# Shaping a minibinder around a tyrosine loop in RlpA

A tyrosine, the second of an adjacent pair, sits in a loop of the bacterial endolytic peptidoglycan transglycosylase RlpA. That loop and several nearby arginines form the site for our helical, 94-residue minibinder.

Target: MHGRPGRRSGPKDRDNRAGSASYYANRFQGRKTASGRPYHKDAMTAAHRTLPLGTWVRVTSVRNNRSVVVQINDRGPYYGGRIIDLSRAAATELDMLHSGTARVRLEVLPEPQETGPAPDRSDLIVAFN

Starting binder: SLVERLMRIFREQLAGVGVAREEEAEIRRILEAAVSGEIDYDEFYRRMMANYFRLVEKYPSPENEDAISDAFNEIHMIMLEEFDRQEREAAAAQ

This is the structural model for those sequences.
């Protein structure tokens, strides 16, 4: 009964792109993540069970349509009903610290393209609501 | 002492839940088997998941479920490091 699925086809694999998010408790500050780097509450990072480390993900709150871009640098959550655990900074941008959780959609972004000097941050400032 | 560290995390985070001594002992046995190399990651995860569901069913308040999931997730992350260490040591011994 516990045989490994050989090949699963179908769109259900993509349903893991919507679900509940939470964020790291303060006691995790400085704890090593799966990437080997410590968790820092101010970094735009997240934990995901299966996405490759280094993957960039846009996380959008269903309630208020705010979005953040995070990099997956950790594993989990493995238990509970959450699909992603955000850094505190990312959760702050989604205005979800007060609720502790939020319904979110995830969009895996293409790998970053290195085509020249790093973009000026002024474009990101204009995107602010 | 890794098992003792992990059992301290379990006890401290679940102190308010009132987990029975037998349930705590079962978690310890799983951790001992994993750290000793007797069971692999897949078997560790299966056993931990079964115990996770038992505990949330037995202690079903939202606060208890949050505490249980947080404790299990923290232990799991530390054990992932331990399984990685075991794999590297096994590879280096060849």
């Amino acid at each position: 009964m516990h045989g490994r699925p050989g090949r699963r086809s179908g769109p259900k694999d993509r349903d893991n792109r919507a679900g509940s998010a939470s964020y790291y408790a303060n006691r995790f500050q400085g704890r090593k993540t799966a990437s080997g780097r410590p968790y820092h509450k101010d970094a735009m990072t997240a934990a995901h069970r299966t996405l490759p480390l280094g993957t960039w993900v846009r996380v959008t709150s269903v309630r208020n349509n705010r979005s953040v871009v995070v990099q997956i640098n950790d594993r989990g959550p493995y238990y509970g009903g959450r699909i992603i655990d955000l850094s505190r900074a990312a959760a702050t941008e989604l205005d979800m610290l007060h609720s502790g959780t939020a319904r979110v959609r995830l969009e895996v972004l293409p790998e970053p393209q290195e085509t020249g000097p790093a973009p000026d941050r002024s474009d990101l400032i204009v995107a602010f609501n | 002492s890794l098992v003792e560290r992990l059992m301290r995390i379990f006890r401290e985070q679940l102190a308010g839940v009132g987990v029975a001594r037998e349930e705590e002992a079962e978690i310890r046995r799983i951790l001992e088997a994993a750290v000793s190399g007797e069971i692999d990651y897949d078997e560790f995860y299966r056993r931990m998941m079964a115990n996770y569901f038992r505990l949330v069913e037995k202690y079903p308040s939202p606060e208890n479920e949050d505490a249980i999931s947080d404790a299990f997730n923290e232990i799991h992350m530390i054990m992932l490091e331990e399984f990685d260490r075991q794999e590297r040591e096994a590879a280096a011994a060849q």

Every structure and outcome here is a computer prediction, with no lab measurement behind it. Each mutant is built on the best design so far, called the reference, and compared with it.

## 1. D42N/N73Y/E81A

The binder's Asn73, on helix 4, rests against the target's Pro77 and Tyr79 and hydrogen bonds to the backbone of Tyr78 and Tyr79. Binder Asp42 has no lasting contact, and Glu81 grazes the target's Lys32.

With these replacements, the modelled complex appears far less stable than the reference. No reliable pose emerges. Losing the backbone bonds is a plausible cause, though three changes share the blame.

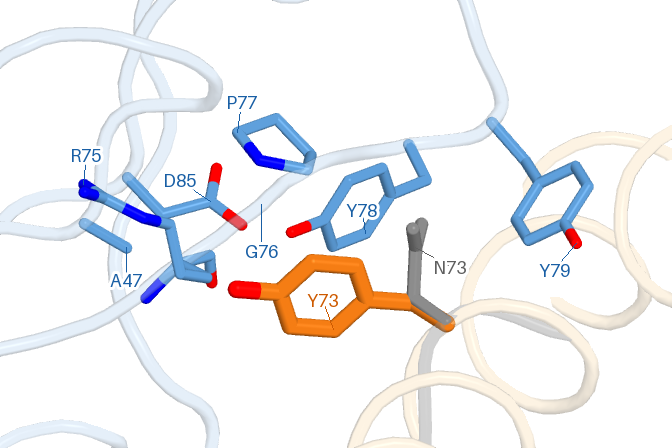
N73Y by the target's Pro77, Tyr78 and Tyr79, with the old side chain gray, the new one orange and target residues blue. Here and below, any dashes link polar atoms that lie close in one sampled model; only those that persist from model to model count as bonds in the text.

## 2. M49R/S69A/L80A

Met49, on binder helix 3, lies against the target's Tyr79. On helix 4, Ser69 brushes target Tyr79, Gly80 and Arg82, while Leu80 leans on target Tyr78.

This mutant is predicted to bind more avidly, and it becomes the reference. Arg49 only grazes Tyr79, Ala69 keeps serine's light touch, and Ala80 lets go. The binder's Met77 shifts from target Arg75 and Tyr78 to Tyr24 and Phe28. That repacking may help, but no single replacement can claim it.

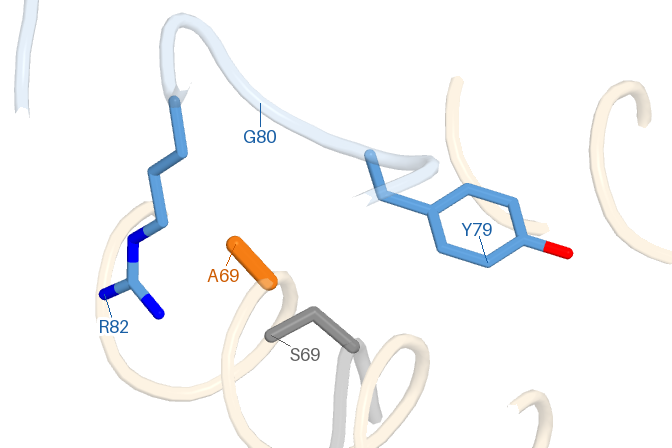
S69A beside the target's Tyr79, Gly80 and Arg82.

## 3. Y52F/A69V/N73Y

The binder's Tyr52, on helix 3, contacts target Tyr79 and Gly80 and hydrogen bonds to the Gly80 backbone. Ala69 skims the same loop, and Asn73 holds its backbone.

Predicted binding is much lower, with no trustworthy pose. Phenylalanine lacks tyrosine's hydroxyl, so this mutant may give up two backbone attachments at once.

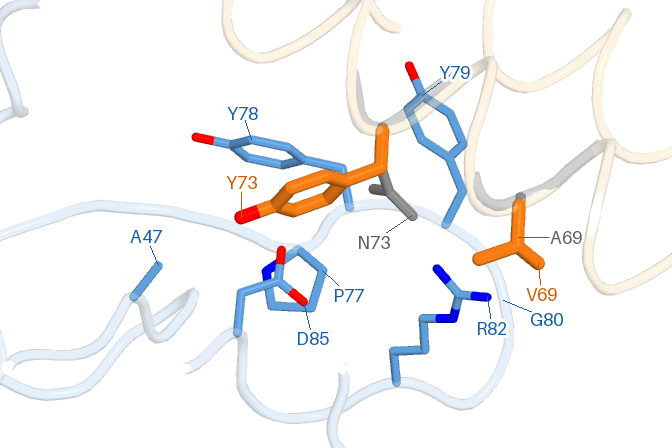
N73Y and A69V along the target's Pro77 to Gly80 and Arg82.

## 4. M48L/N73V/E74D

Binder Met48 touches target Tyr79. Next to Asn73 and its backbone bonds, binder Glu74 lies against the target's Arg27 and Phe28, forming a salt bridge with the arginine.

My read of the prediction is a large loss in affinity. The model finds no convincing arrangement. Valine's side chain cannot hydrogen bond and aspartate has less reach than glutamate, so either could contribute.

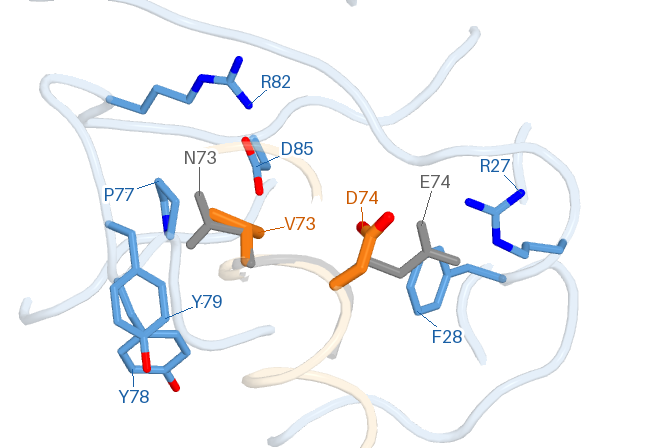
N73V and E74D near the target's Arg27, Phe28, Tyr78 and Tyr79.

## 5. R49S/N73D/E74R

In the binder, Arg49 grazes target Tyr79, Asn73 bonds to the loop backbone, and Glu74 pairs with target Arg27.

The computed complex appears less stable than the reference, though it keeps a pose. Ser49 still grazes Tyr79. Asp73, shaped like asparagine, retains the backbone bonds and pairs with target Arg82, but sits near the target's acidic Asp85. Arg74 faces target Arg27 and Arg31. Repulsion at either spot could explain the decline.

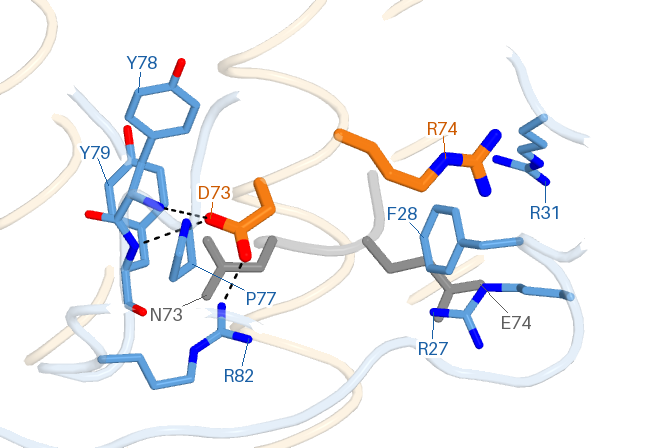
N73D and E74R among the target's Arg27, Arg31, Tyr79 and Arg82.

## 6. H76W

His76, on binder helix 4, nestles against the target's Tyr78 and Tyr79 and hydrogen bonds to the latter.

The binder with H76W is expected to bind far less avidly. It has no dependable pose. Tryptophan's double ring is probably too large to reproduce histidine's fit and hydrogen bond.

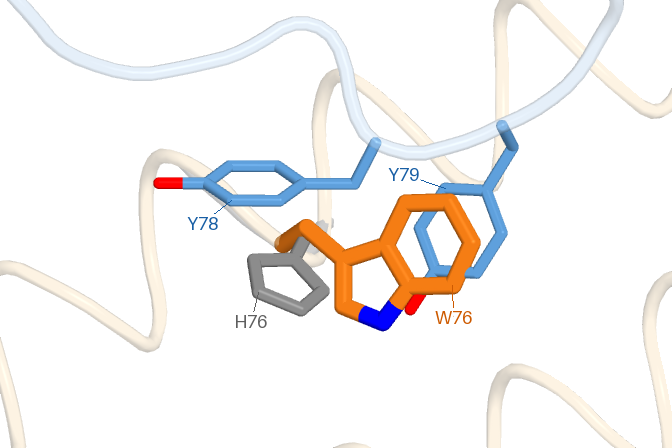
H76W at the target's Tyr78 and Tyr79.

## 7. A69E

The binder's Ala69 makes only glancing contact with target Tyr79, Gly80 and Arg82.

For A69E, computed binding is lower. Yet glutamate presses against all three and forms a salt bridge with Arg82, while binder Arg49 settles onto Tyr79. These added contacts don't explain the loss; partly burying a charge may cost more than the bridge returns.

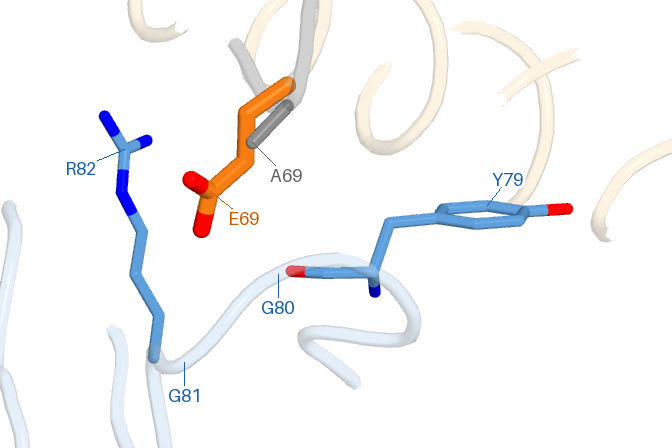
A69E beside the target's Tyr79, Gly80, Gly81 and Arg82.

## 8. Q13F/Y41F/R88E

Binder Gln13 brushes target Arg27, and binder Tyr41 brushes target Tyr78. Arg88, on helix 4, sits near a like charge, the target's Lys32.

I read this prediction as a probable loss in affinity. Phe13 still brushes Arg27, while Phe41 and Glu88 make no lasting contact. Reversing the charge earns no salt bridge, and these small contact changes leave the decline unexplained.

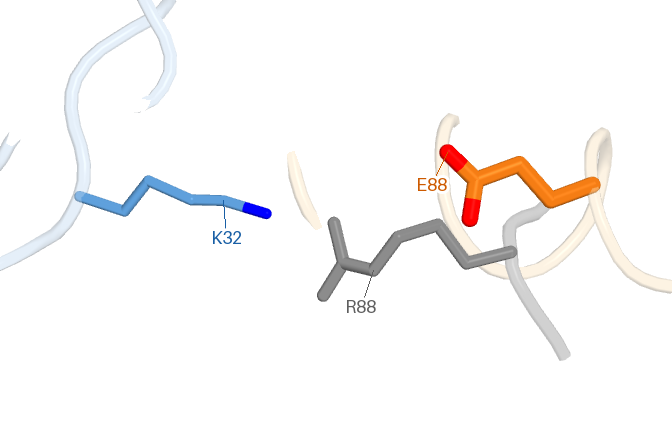
R88E and the target's Lys32.

## 9. R49L

The binder's Arg49 just reaches the target's Tyr79.

Carrying R49L, the modelled complex appears about as stable as the reference, so arginine stays. Leucine does lie against the ring, as the original methionine did, which suggests that extra packing here adds little.

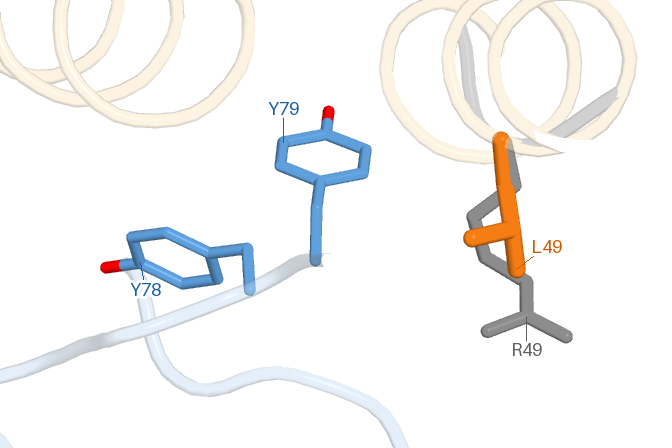
R49L next to the target's Tyr78 and Tyr79.

## 10. D66N/D70T/E81V

All three positions lie on binder helix 4. Asp66 grazes target Arg82, Asp70 forms a salt bridge with it, and Glu81 now bridges to target Arg31.

This binder is predicted to bind far more avidly, and it becomes the reference. Asn66 and Thr70 both hydrogen bond to Arg82, with Asn66 adding a bond involving backbone. Val81 brushes target Lys32. On binder helix 1, Ile9 now rests on target Arg27 and Glu12 pairs with it.

Well-placed neutral bonds may serve better than the two lost salt bridges, although the replacements' contributions cannot be separated.

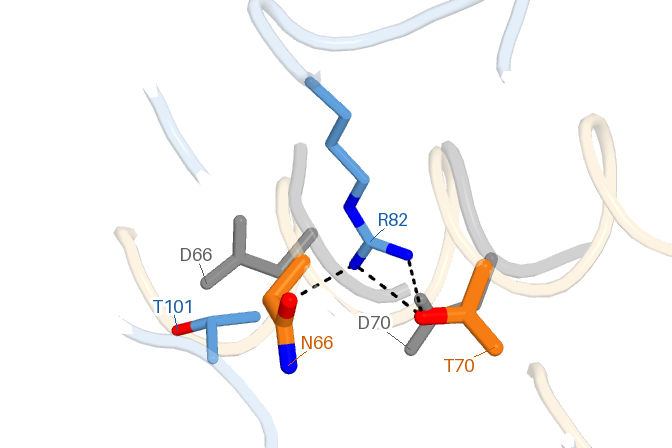
D66N and D70T near the target's Arg82 and Thr101.

## 11. A69I/N73A/D84N

Binder Ala69 skims the target's tyrosine loop, Asn73 bonds to its backbone, and Asp84 has no regular partner.

Predicted binding is much lower, and no credible pose remains. Ala73 cannot make the side-chain bonds, while Ile69 might crowd the loop.

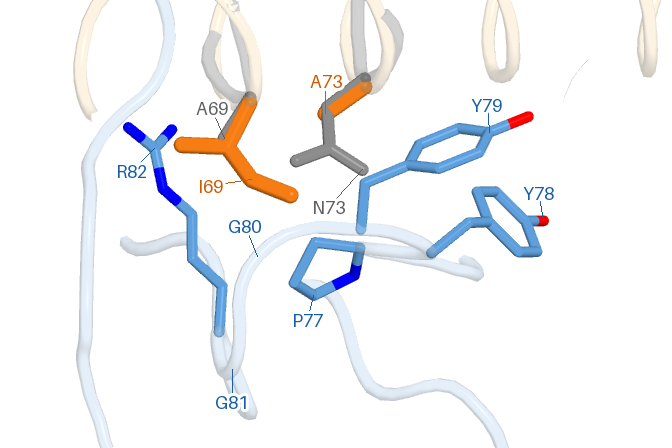
N73A and A69I along the target's Pro77 to Arg82.

## 12. N73W

Here the binder's Asn73 changes alone, from its seat against target Pro77, Tyr78 and Tyr79.

My read of the model is a large drop in affinity, with no secure placement. One replacement at this position is therefore enough, probably because a bulky ring cannot take over the small amide's bonds.

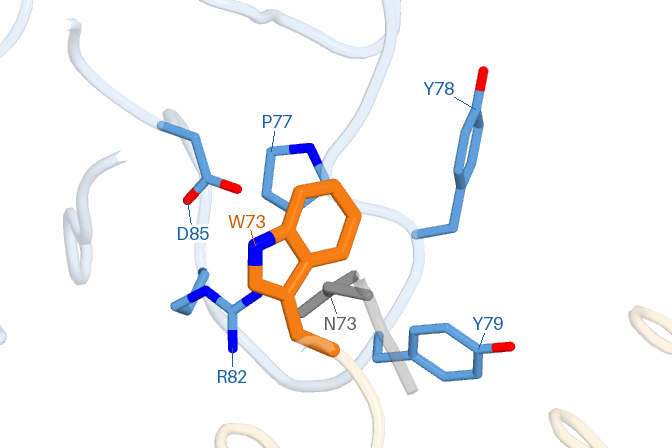
N73W by the target's Pro77, Tyr78, Tyr79 and Arg82.

## 13. R5E

Arg5, early in binder helix 1, has no consistent contact with the target.

Carrying R5E, the computed complex appears more stable, and this mutant becomes the reference. Glu5 forms a salt bridge with target Arg31, which lost its partner with E81V, and binder Met77 regains target Tyr78. An acid likely suits this arginine-rich patch better than another positive charge.

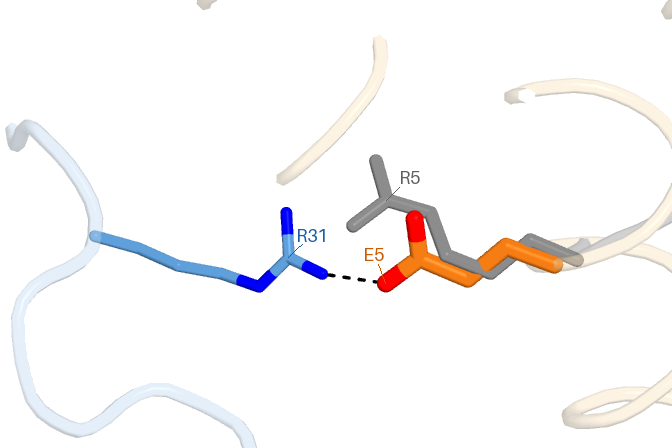
R5E and the target's Arg31.

## 14. N73V

The binder's Asn73, still bonded to the backbone of target Tyr78 and Tyr79, gives way to a side chain of similar size.

The mutant is expected to bind far less avidly, and its pose is unresolved. Bulk alone thus seems an insufficient explanation at this position. Of all its replacements, only aspartate keeps a pose, pointing to a need for a short hydrogen-bonding group.

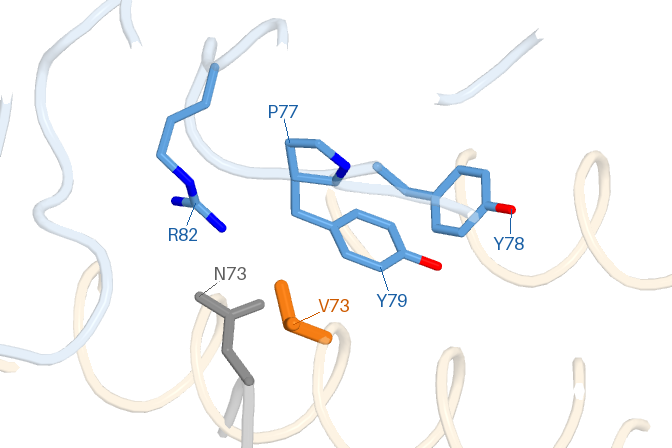
N73V by the target's Pro77, Tyr78, Tyr79 and Arg82.

## 15. Y41F/R49W/H76Y

Binder Tyr41 and Arg49 lightly touch target Tyr78 and Tyr79, respectively. Binder His76 contacts both and hydrogen bonds to Tyr79.

For this trio, computed binding is much lower, without a reliable pose. A larger ring at 76 is the natural suspect after H76W, but the other replacements may contribute.

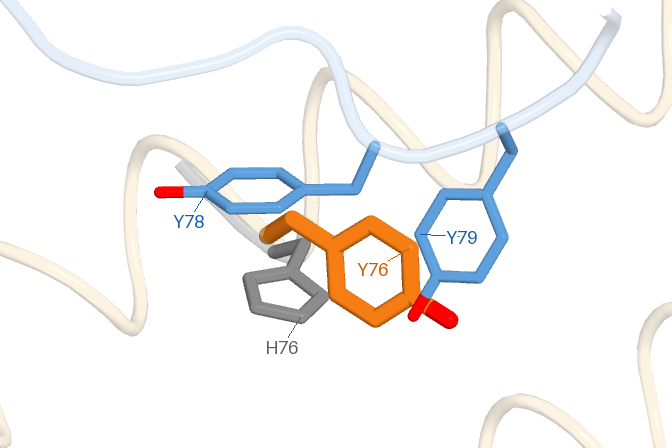
H76Y at the target's Tyr78 and Tyr79.

## 16. F72Y

Phe72, on binder helix 4, rests against the target's Tyr79.

I read the prediction as probably no real difference in affinity, so phenylalanine stays. Tyr72 keeps the contact, and binder Val81 picks up target Thr33. The added hydroxyl finds no target partner, suggesting that the ring does the work.

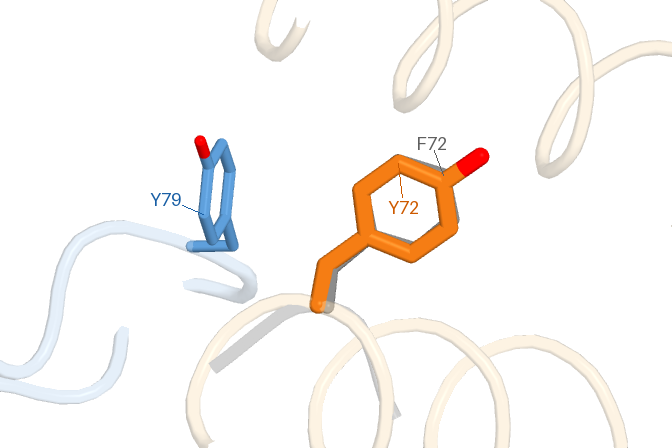
F72Y against the target's Tyr79.

## 17. E5D/M48W/E74V

Binder Glu5 pairs with target Arg31, and Met48 now only grazes target Tyr79. Binder Glu74 pairs with target Arg27 and touches Phe28.

The modelled complex appears less stable than the reference. Asp5 loses its partner, and Val74 keeps only Phe28. Binder Trp48 and Arg49 settle on Tyr79 as Tyr45 leaves it, and Val81 reaches target Thr33. The new packing probably cannot repay two lost salt bridges.

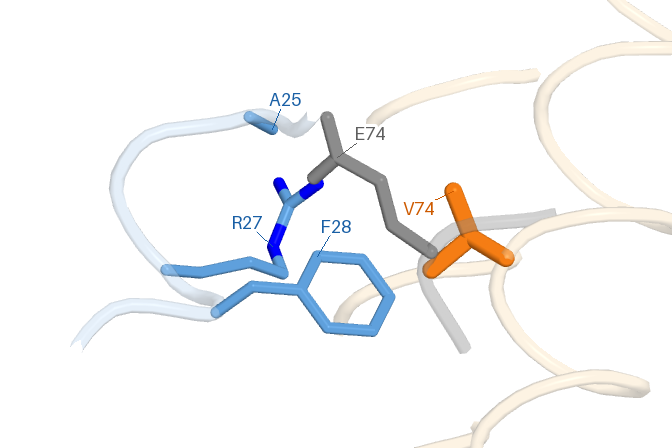
E74V near the target's Ala25, Arg27 and Phe28.

## What this target wants

The best design is mutant 13, which carries R5E/M49R/D66N/S69A/D70T/L80A/E81V. It is predicted to bind far better than the start, with a confidently modelled interface.

Final binder: SLVEELMRIFREQLAGVGVAREEEAEIRRILEAAVSGEIDYDEFYRRMRANYFRLVEKYPSPENENAIATAFNEIHMIMAVEFDRQEREAAAAQ

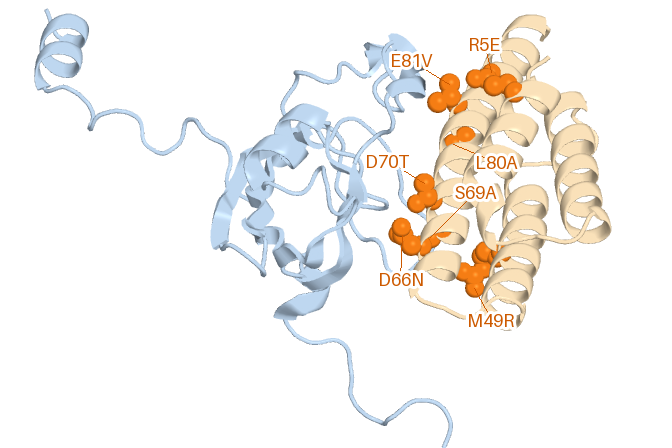
The final complex, with the target pale blue, the binder pale orange and side chains that differ from the start as orange spheres.

The predictions favor a precise hold on the target's tyrosine loop. That means asparagine at binder position 73 to bond to the backbone, histidine at 76 against both tyrosines, and an aromatic ring at 72. Binder Tyr45 and Tyr52 complete the cradle, while Met77 and Ile78 cover target Phe28, though none of these four is tested alone.

Around that core, the favored design places glutamate at binder positions 5, 12 and 74 to meet target Arg31 and Arg27, and neutral hydrogen-bonding side chains at 66 and 70 to meet Arg82. Position 49 accepts arginine or leucine.

The models argue against aromatic or aliphatic replacements at 73, larger rings at 76 and glutamate in place of the small Ala69. They also suggest caution about shortening Glu5 or removing the negative charge at 74.